User: What surface does this minibinder cover on its target, a DUF2294 domain-containing protein from Kibdelosporangium?

Target: MLAPELTHGVLRGKGLLDPRTGLPGRELLIDRLGLALTRVKTHGTLVSLVLVPGDDETAVLLRETMREDHTVARYEPDLVAIVAEHPNGDARPIVERVRTVTGARTGWYTSDGTARVHEVLFRAEASLI

Starting binder: SDEELRRYADILKEMVKEAESIEALKEIAGLATEVFDKFKGEDPDLAGELMSEVFRLLRKARKEIEEREAKQ

Here is the predicted structure of the unmutated complex.
């Protein structure tokens, strides 16, 4: 969905990338989650938001570990977010990989696209508590 | 109403400031979930936004409690 003019260099110039890691920041994560919710609703598939407490090293490690098509973002200074679309099931395979690689507590929420972005964020955050 | 929802969010934020245990934080999280469920039909975006703010405070508070307990 991103147009060619929204390449890495343009995204950094607009402040959409976290300057420390080069990963998507909070606003870009929210935009990509919204687009994913629309896609999965249209296609009858699922999207999972996975939240991982961690620092810059955790974020970079997760980017290296997760599939290329997953968004891995620096959602907050203490929180990494992963957006992953999948045809069925839920986030558990992704969560297990995250827990194995990082050792961190994880929260998640899986949506069929009918939930709004902020509901998905809220439910995933709630699962961390 | 949006005003009522904002009032609940403020109350929950004050409760987080006063919480002294992870158990108390989980109770507040349950209340935030009830508030979200009550208002999501009326204004789901505002409910989500405000309750996410509450959960950011809960996560910070949990970390502070865990750090304090680890030093004891």
């Amino acid at each position: 969905m991103l147009a060619p003019e929204l390449t890495h260099g343009v995204l950094r110039g607009k402040g959409l990338l976290d300057p420390r890691t080069g990963l998507p920041g909070r606003e870009l994560l929210i935009d990509r989650l919204g687009l994913a919710l629309t896609r999965v609703k249209t296609h009858g598939t699922l999207v999972s938001l996975v939240l991982v407490p961690g620092d810059d090293e955790t974020a970079v490690l997760l980017r290296e570990t997760m599939r290329e098509d997953h968004t891995v973002a620096r959602y907050e200074p203490d929180l990494v977010a992963i957006v992953a679309e999948h045809p069925n099931g839920d986030a558990r395979p992704i969560v297990e990989r995250v827990r194995t690689v990082t050792g961190a507590r994880t929260g998640w929420y899986t949506s069929d696209g009918t939930a709004r972005v902020h509901e998905v964020l809220f439910r995933a955050e709630a699962s961390l508590i | 109403s949006d005003e009522e929802l904002r009032r609940y969010a403020d109350i929950l934020k004050e409760m987080v400031k006063e919480a002294e245990s992870i158990e108390a934080l989980k109770e507040i999280a349950g209340l935030a979930t009830e508030v979200f469920d009550k208002f999501k039909g009326e204004d789901p975006d505002l409910a989500g936004e405000l309750m996410s703010e509450v959960f950011r405070l809960l996560r910070k508070a949990r970390k502070e409690i865990e750090e304090r307990e680890a030093k004891q």

Reply: Binder helices 2 and 3 cover the target's C-terminal helix, where F122, A126 and I129 form a hydrophobic strip. Charged target residues border it, including E76, D78, R123 and E125. All structures here are computed models, and the binding outcomes are predicted from them rather than measured.

User: With the starting binder as the parent sequence, what does F36Y+E49R do?

Reply: Predicted binding is about the same, so the parent sequence stays. On helix 2, tyrosine keeps phenylalanine's packing against target E119 and F122 but loses R123. Binder position 49 only grazes target H118 with either charge.

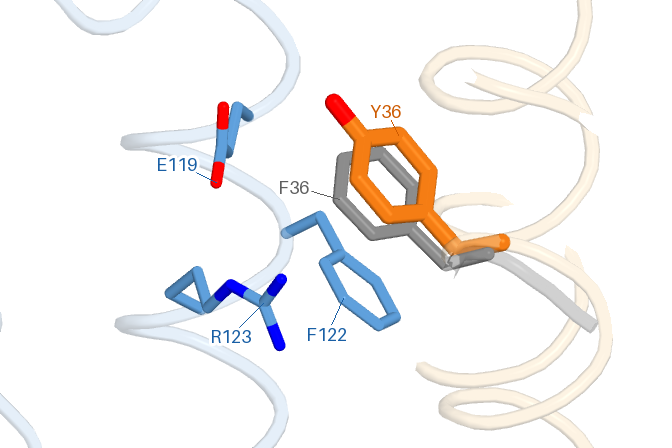
F36Y beside target E119, F122 and R123, with the old side chain gray, the new one orange and target residues blue. These views use one predicted model apiece and draw its polar contacts as dashes; the text follows the consensus of the predictions, so the two can differ.

User: And A29G+F55R?

Reply: This design has weaker predicted binding and is dropped. Both positions lose their packing against target I129, and binder R62 loses its hydrogen bond to that residue's backbone. Uncovering this hydrophobic spot is the likely cost, though either substitution could be responsible.

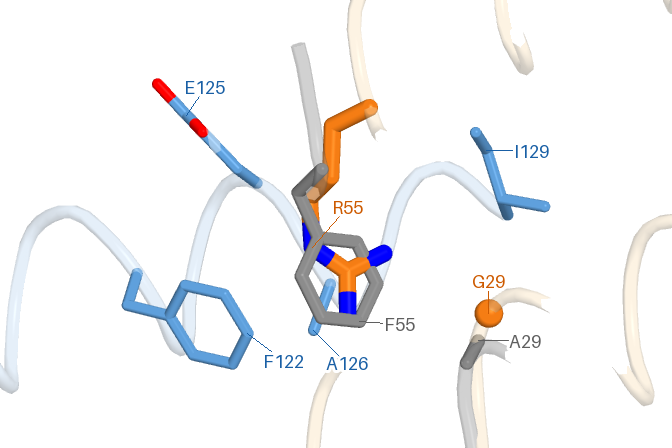
A29G+F55R with target F122, E125, A126 and I129.

User: What about E49S+S52H+R56Y?

Reply: Predicted binding hardly moves, and the parent sequence stands. Binder H52 hydrogen-bonds to target R26, E76 and E125, where serine made little contact. However, binder Y56 gives up the salt bridge to target E76, binder R59 loses its bridge to target E125, and binder S49 has no lasting contact. Gains and losses may cancel.

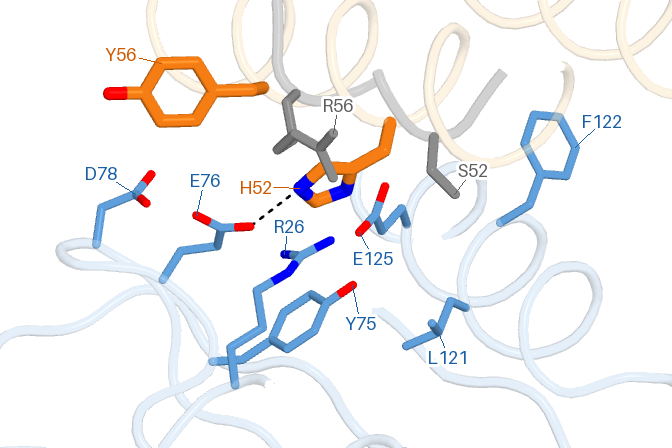
S52H+R56Y near target R26, Y75, E76 and E125.

User: How does M51R+S52R fare?

Reply: Predicted binding is much stronger, and this design becomes the parent sequence. On helix 3, binder M51 rested only on target F122, whereas R51 also reaches L121, hydrogen-bonds to Y75 and forms a salt bridge with E125. Binder R52 pairs with target E76, despite lying against the positive R26. Long cationic side chains plausibly suit this acidic border, but their separate contributions are unknown.

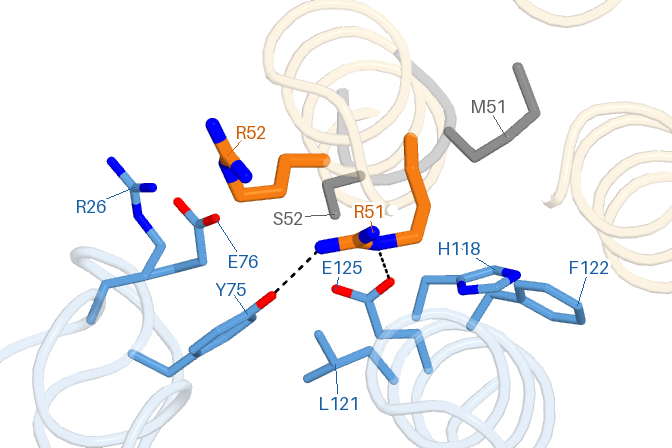
M51R+S52R, with the old binder laid onto the new pose, near target Y75, E76, F122 and E125.

User: What happens with D43L+R52H+E66D?

Reply: Binding is predicted to be much weaker, so none is kept. Binder H52 holds target E76 by a hydrogen bond in place of a salt bridge, and binder A29, F36 and R51 lose contacts with target A126, F122 and Y75, respectively. Binder loop position 43 stays off the target and position 66 only brushes it, so the cause is hard to assign.

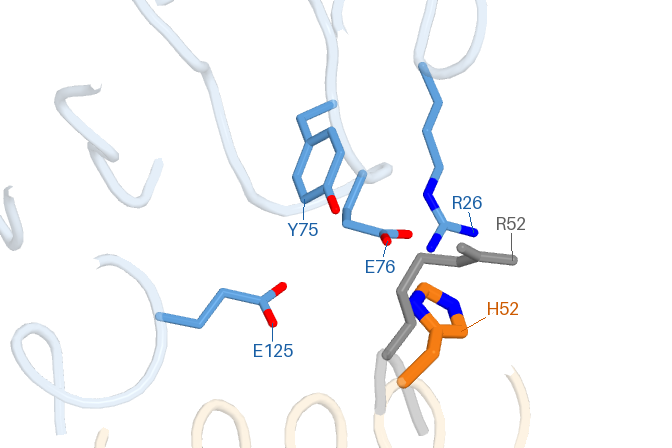
R52H with target R26, Y75, E76 and E125.

User: And L25K+K26R?

Reply: Predicted binding is far weaker, and the design is set aside. In the parent sequence, L25 skims target I129 and K26 lies against it. The variant has no reliably modeled placement, so its contacts cannot explain the result.

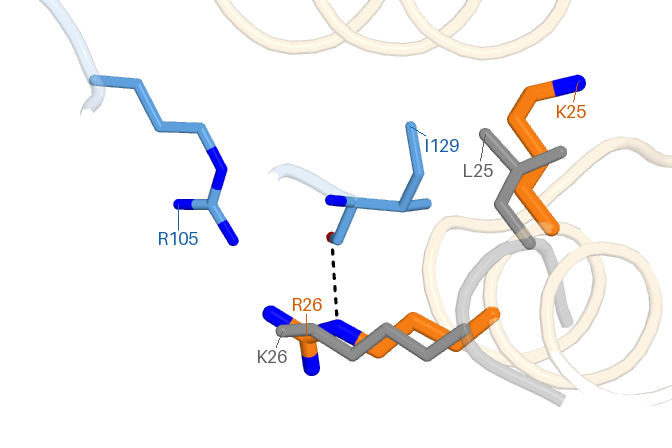
L25K+K26R near target R105 and I129.

User: What does G48L+R51M+K71A give?

Reply: It gives stronger predicted binding and becomes the parent sequence. Where glycine had no stable contact, binder L48 nestles against target H118, L121 and F122. Restoring binder M51 sacrifices the links to target Y75, L121 and E125, while binder position 71 remains off the interface. The added hydrophobic packing probably outweighs those losses, although leucine is not tested alone.

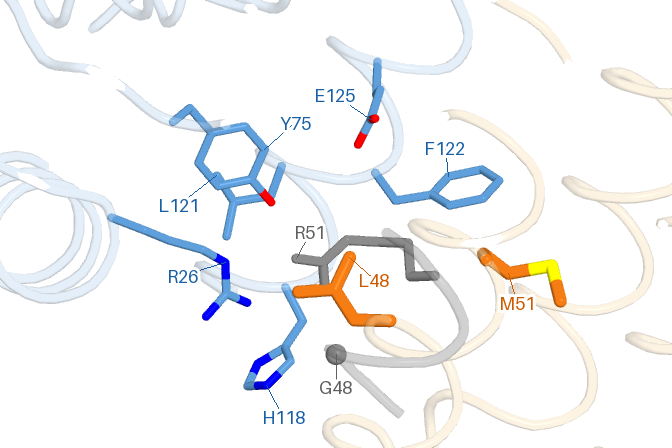
G48L+R51M with target Y75, H118, L121, F122 and E125.

User: How about R52S+F55L+L58M?

Reply: Predicted binding is essentially unchanged, so the parent sequence holds. Binder S52 trades the salt bridge with target E76 for a hydrogen bond to E125. Binder L55 still covers target F122, E125, A126 and I129, and binder M58 still meets I129, suggesting that other nonpolar shapes can serve here.

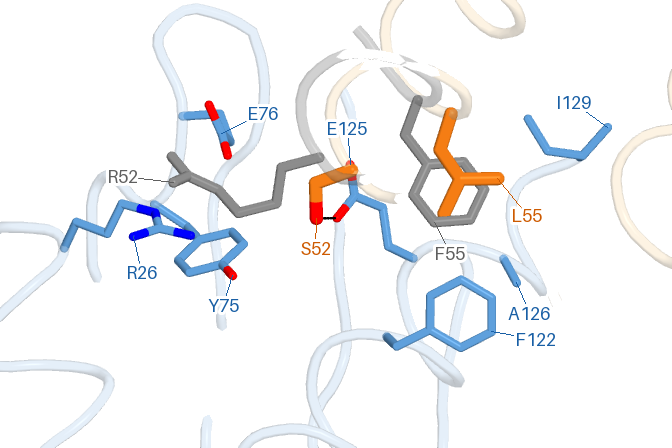
R52S+F55L beside target E76, F122, E125 and I129.

User: And K26F+F55Y?

Reply: Much weaker binding is predicted, and both are discarded. Each position keeps its target partners, but binder L58 loses touch with target I129. A new ring or hydroxyl might disturb the fit, though the contacts explain little of so large a drop.

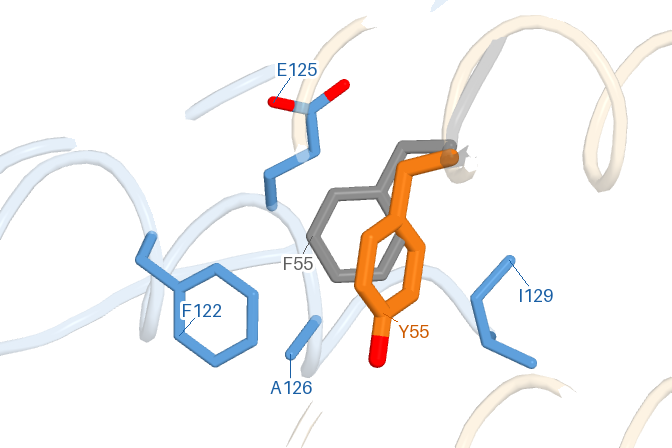
F55Y with target F122, E125, A126 and I129.

User: What comes of L25M+K26I+R56Q?

Reply: Predicted binding is much weaker, leaving the parent sequence in place. Binder I26 draws back from target I129, which position 25 still only grazes. Binder Q56 replaces the salt bridge to target E76 with a hydrogen bond. Reduced packing and lost charge pairing may both contribute.

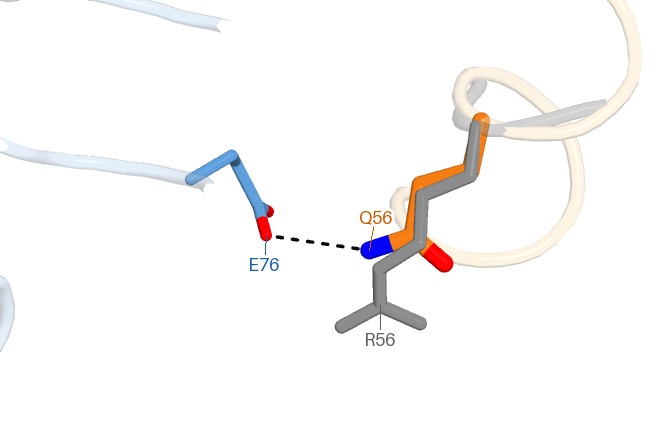
R56Q beside target E76.

User: What about A29V+R62K?

Reply: Predicted binding is stronger, and both substitutions enter the parent sequence. On helix 2, the larger V29 reaches target A126 as well as I129, covering more of the hydrophobic strip. Binder K62 avoids arginine's close approach to the positive target R105 and hydrogen-bonds to the backbone of L128 in addition to I129.

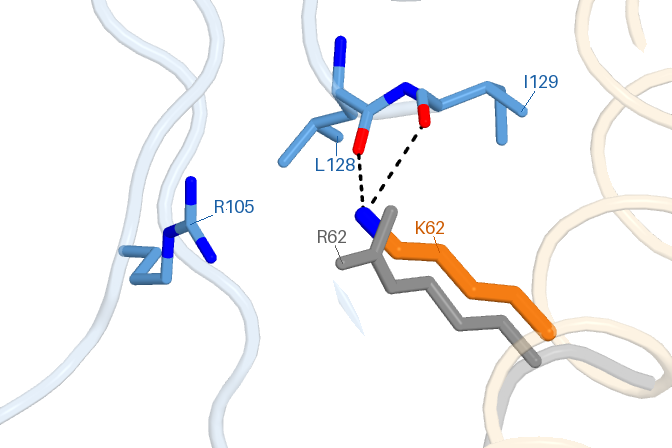
R62K with target R105, L128 and I129.

User: How does I22V+K62R compare?

Reply: It is about level in predicted binding and is not adopted. Binder position 22 stays clear of the target, while R62 returns beside target R105 and loses the bond to L128. Since that reversal appears tolerated, binder V29 probably accounts for more of the preceding gain.

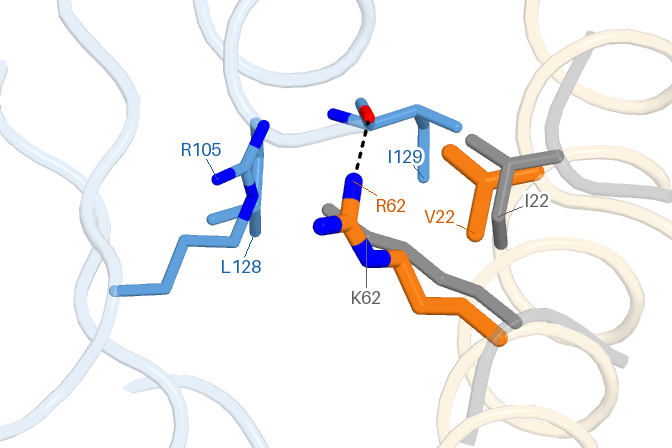
I22V+K62R, shown with target R105, L128 and I129.

User: And A32E+R59D?

Reply: This design is rejected, with far weaker predicted binding. Binder R59 bridges target D78 and E125 and leans on L79; aspartate abandons all three for target R105. Binder R56 also loses its bridge to target E76, and binder E32 presses on target F122, which alanine only skimmed. Negative charge seems ill suited to both the acidic patch and the aromatic ring.

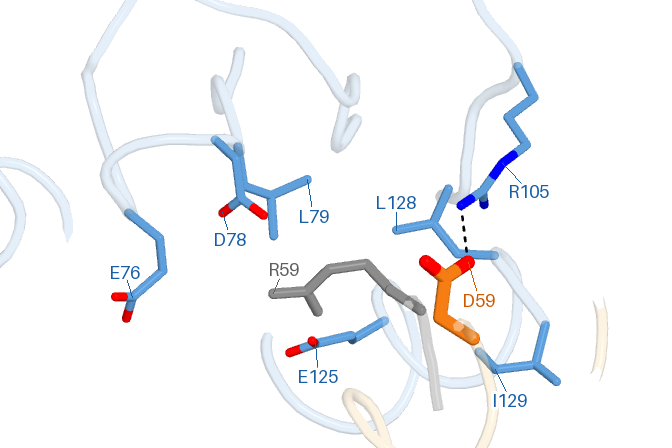
R59D near target D78, L79, R105 and E125.

User: What does D37W+M51I+R59W do?

Reply: It makes predicted binding much weaker and is not kept. Tryptophan cannot form the salt bridges from binder D37 to target R123 or from binder R59 to target D78 and E125, and isoleucine reshapes a side chain facing target F122. No dependable pose emerges, so these are only possible causes.

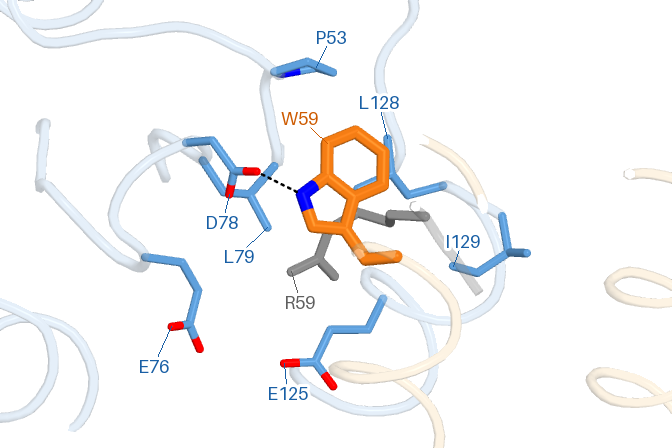
R59W with target D78, L79 and E125.

User: How about P44Q+R59F?

Reply: Predicted binding is again far weaker, and the parent sequence remains. Binder position 44 shifts from target H118 to R116, while binder F59 leaves target D78 and E125 for L128 and I129. Binder L48 also loses target F122. Every replacement of binder R59 accompanies a large drop, suggesting its charge matters, though none occurs alone.

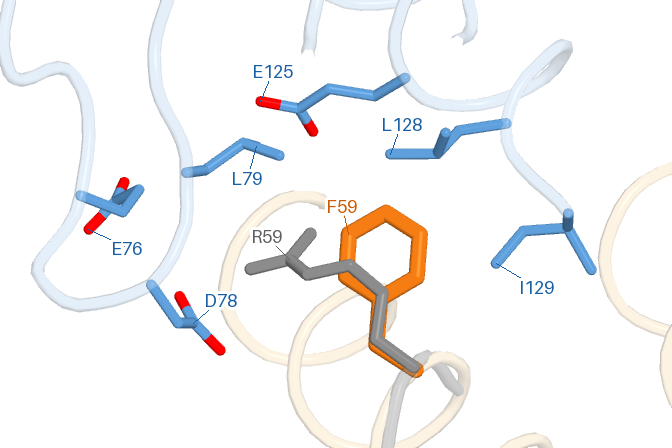
R59F near target D78, E125, L128 and I129.

User: And T33E+D37E?

Reply: There is no clear change in predicted binding, so neither is carried forward. Binder E37 preserves the salt bridge to target R123, and binder E33 adds another while staying against target F122. A further acidic partner may offer that arginine little.

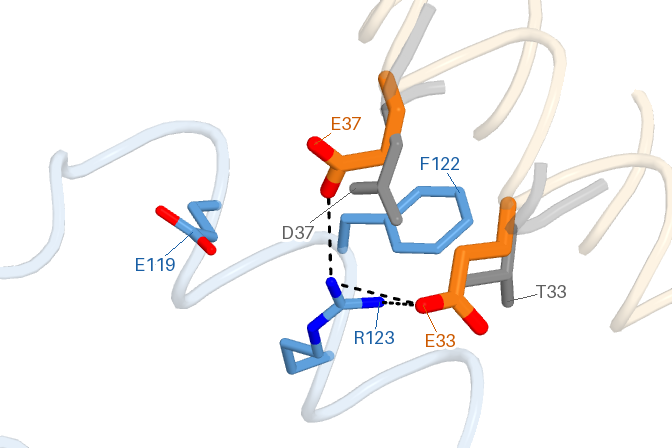
T33E+D37E with target E119, F122 and R123.

User: What about T33E+K62R?

Reply: Predicted binding stays much the same, and the parent sequence is retained. Binder E33 touches target F122 as threonine does, this time without bridging to R123. Binder R62 again sits by target R105, keeping the backbone bond to I129 but not to L128.

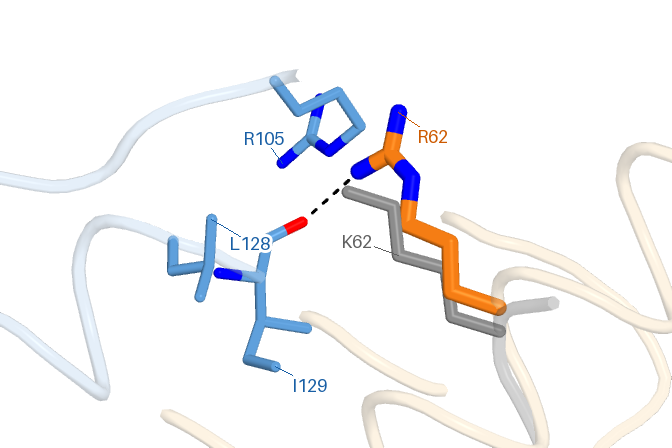
K62R beside target R105, L128 and I129.

User: Which design ranks highest, and what does this target want from a binder?

Reply: The best carries A29V+G48L+S52R+R62K+K71A, with much stronger predicted binding than the start.

Its sequence: SDEELRRYADILKEMVKEAESIEALKEIVGLATEVFDKFKGEDPDLALELMREVFRLLRKAKKEIEEREAAQ

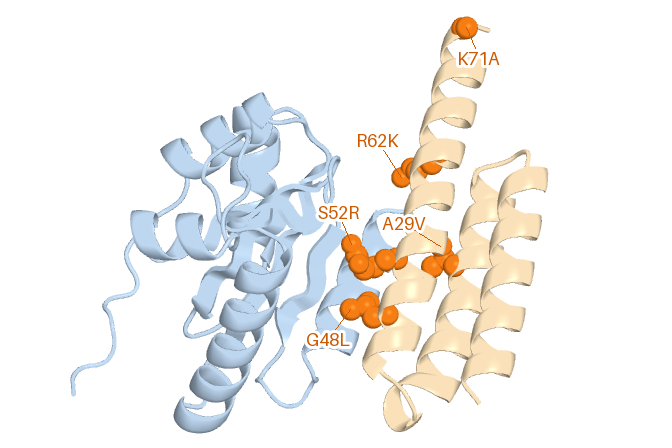
The whole final complex, with the target pale blue, the binder pale orange and side chains that differ from the start as orange spheres.

The predictions favor nonpolar coverage along the target's last helix: binder F36, L48 and M51 around target F122, binder F55 across F122 and A126, and binder V29 and L58 against I129. Leucine at 55 and methionine at 58 appear tolerated.

Around that core they favor complementary charges, especially binder R59 facing target D78 and E125. Binder R52 and R56 pair with target E76, though each is replaceable in some combinations. An acid at binder position 37 meets target R123, and lysine or arginine at binder position 62 holds the target's terminal backbone.

Judging from combined substitutions, the predictions argue against replacing binder K26 or R59, putting arginine or tyrosine at binder position 55, or giving up packing against target I129.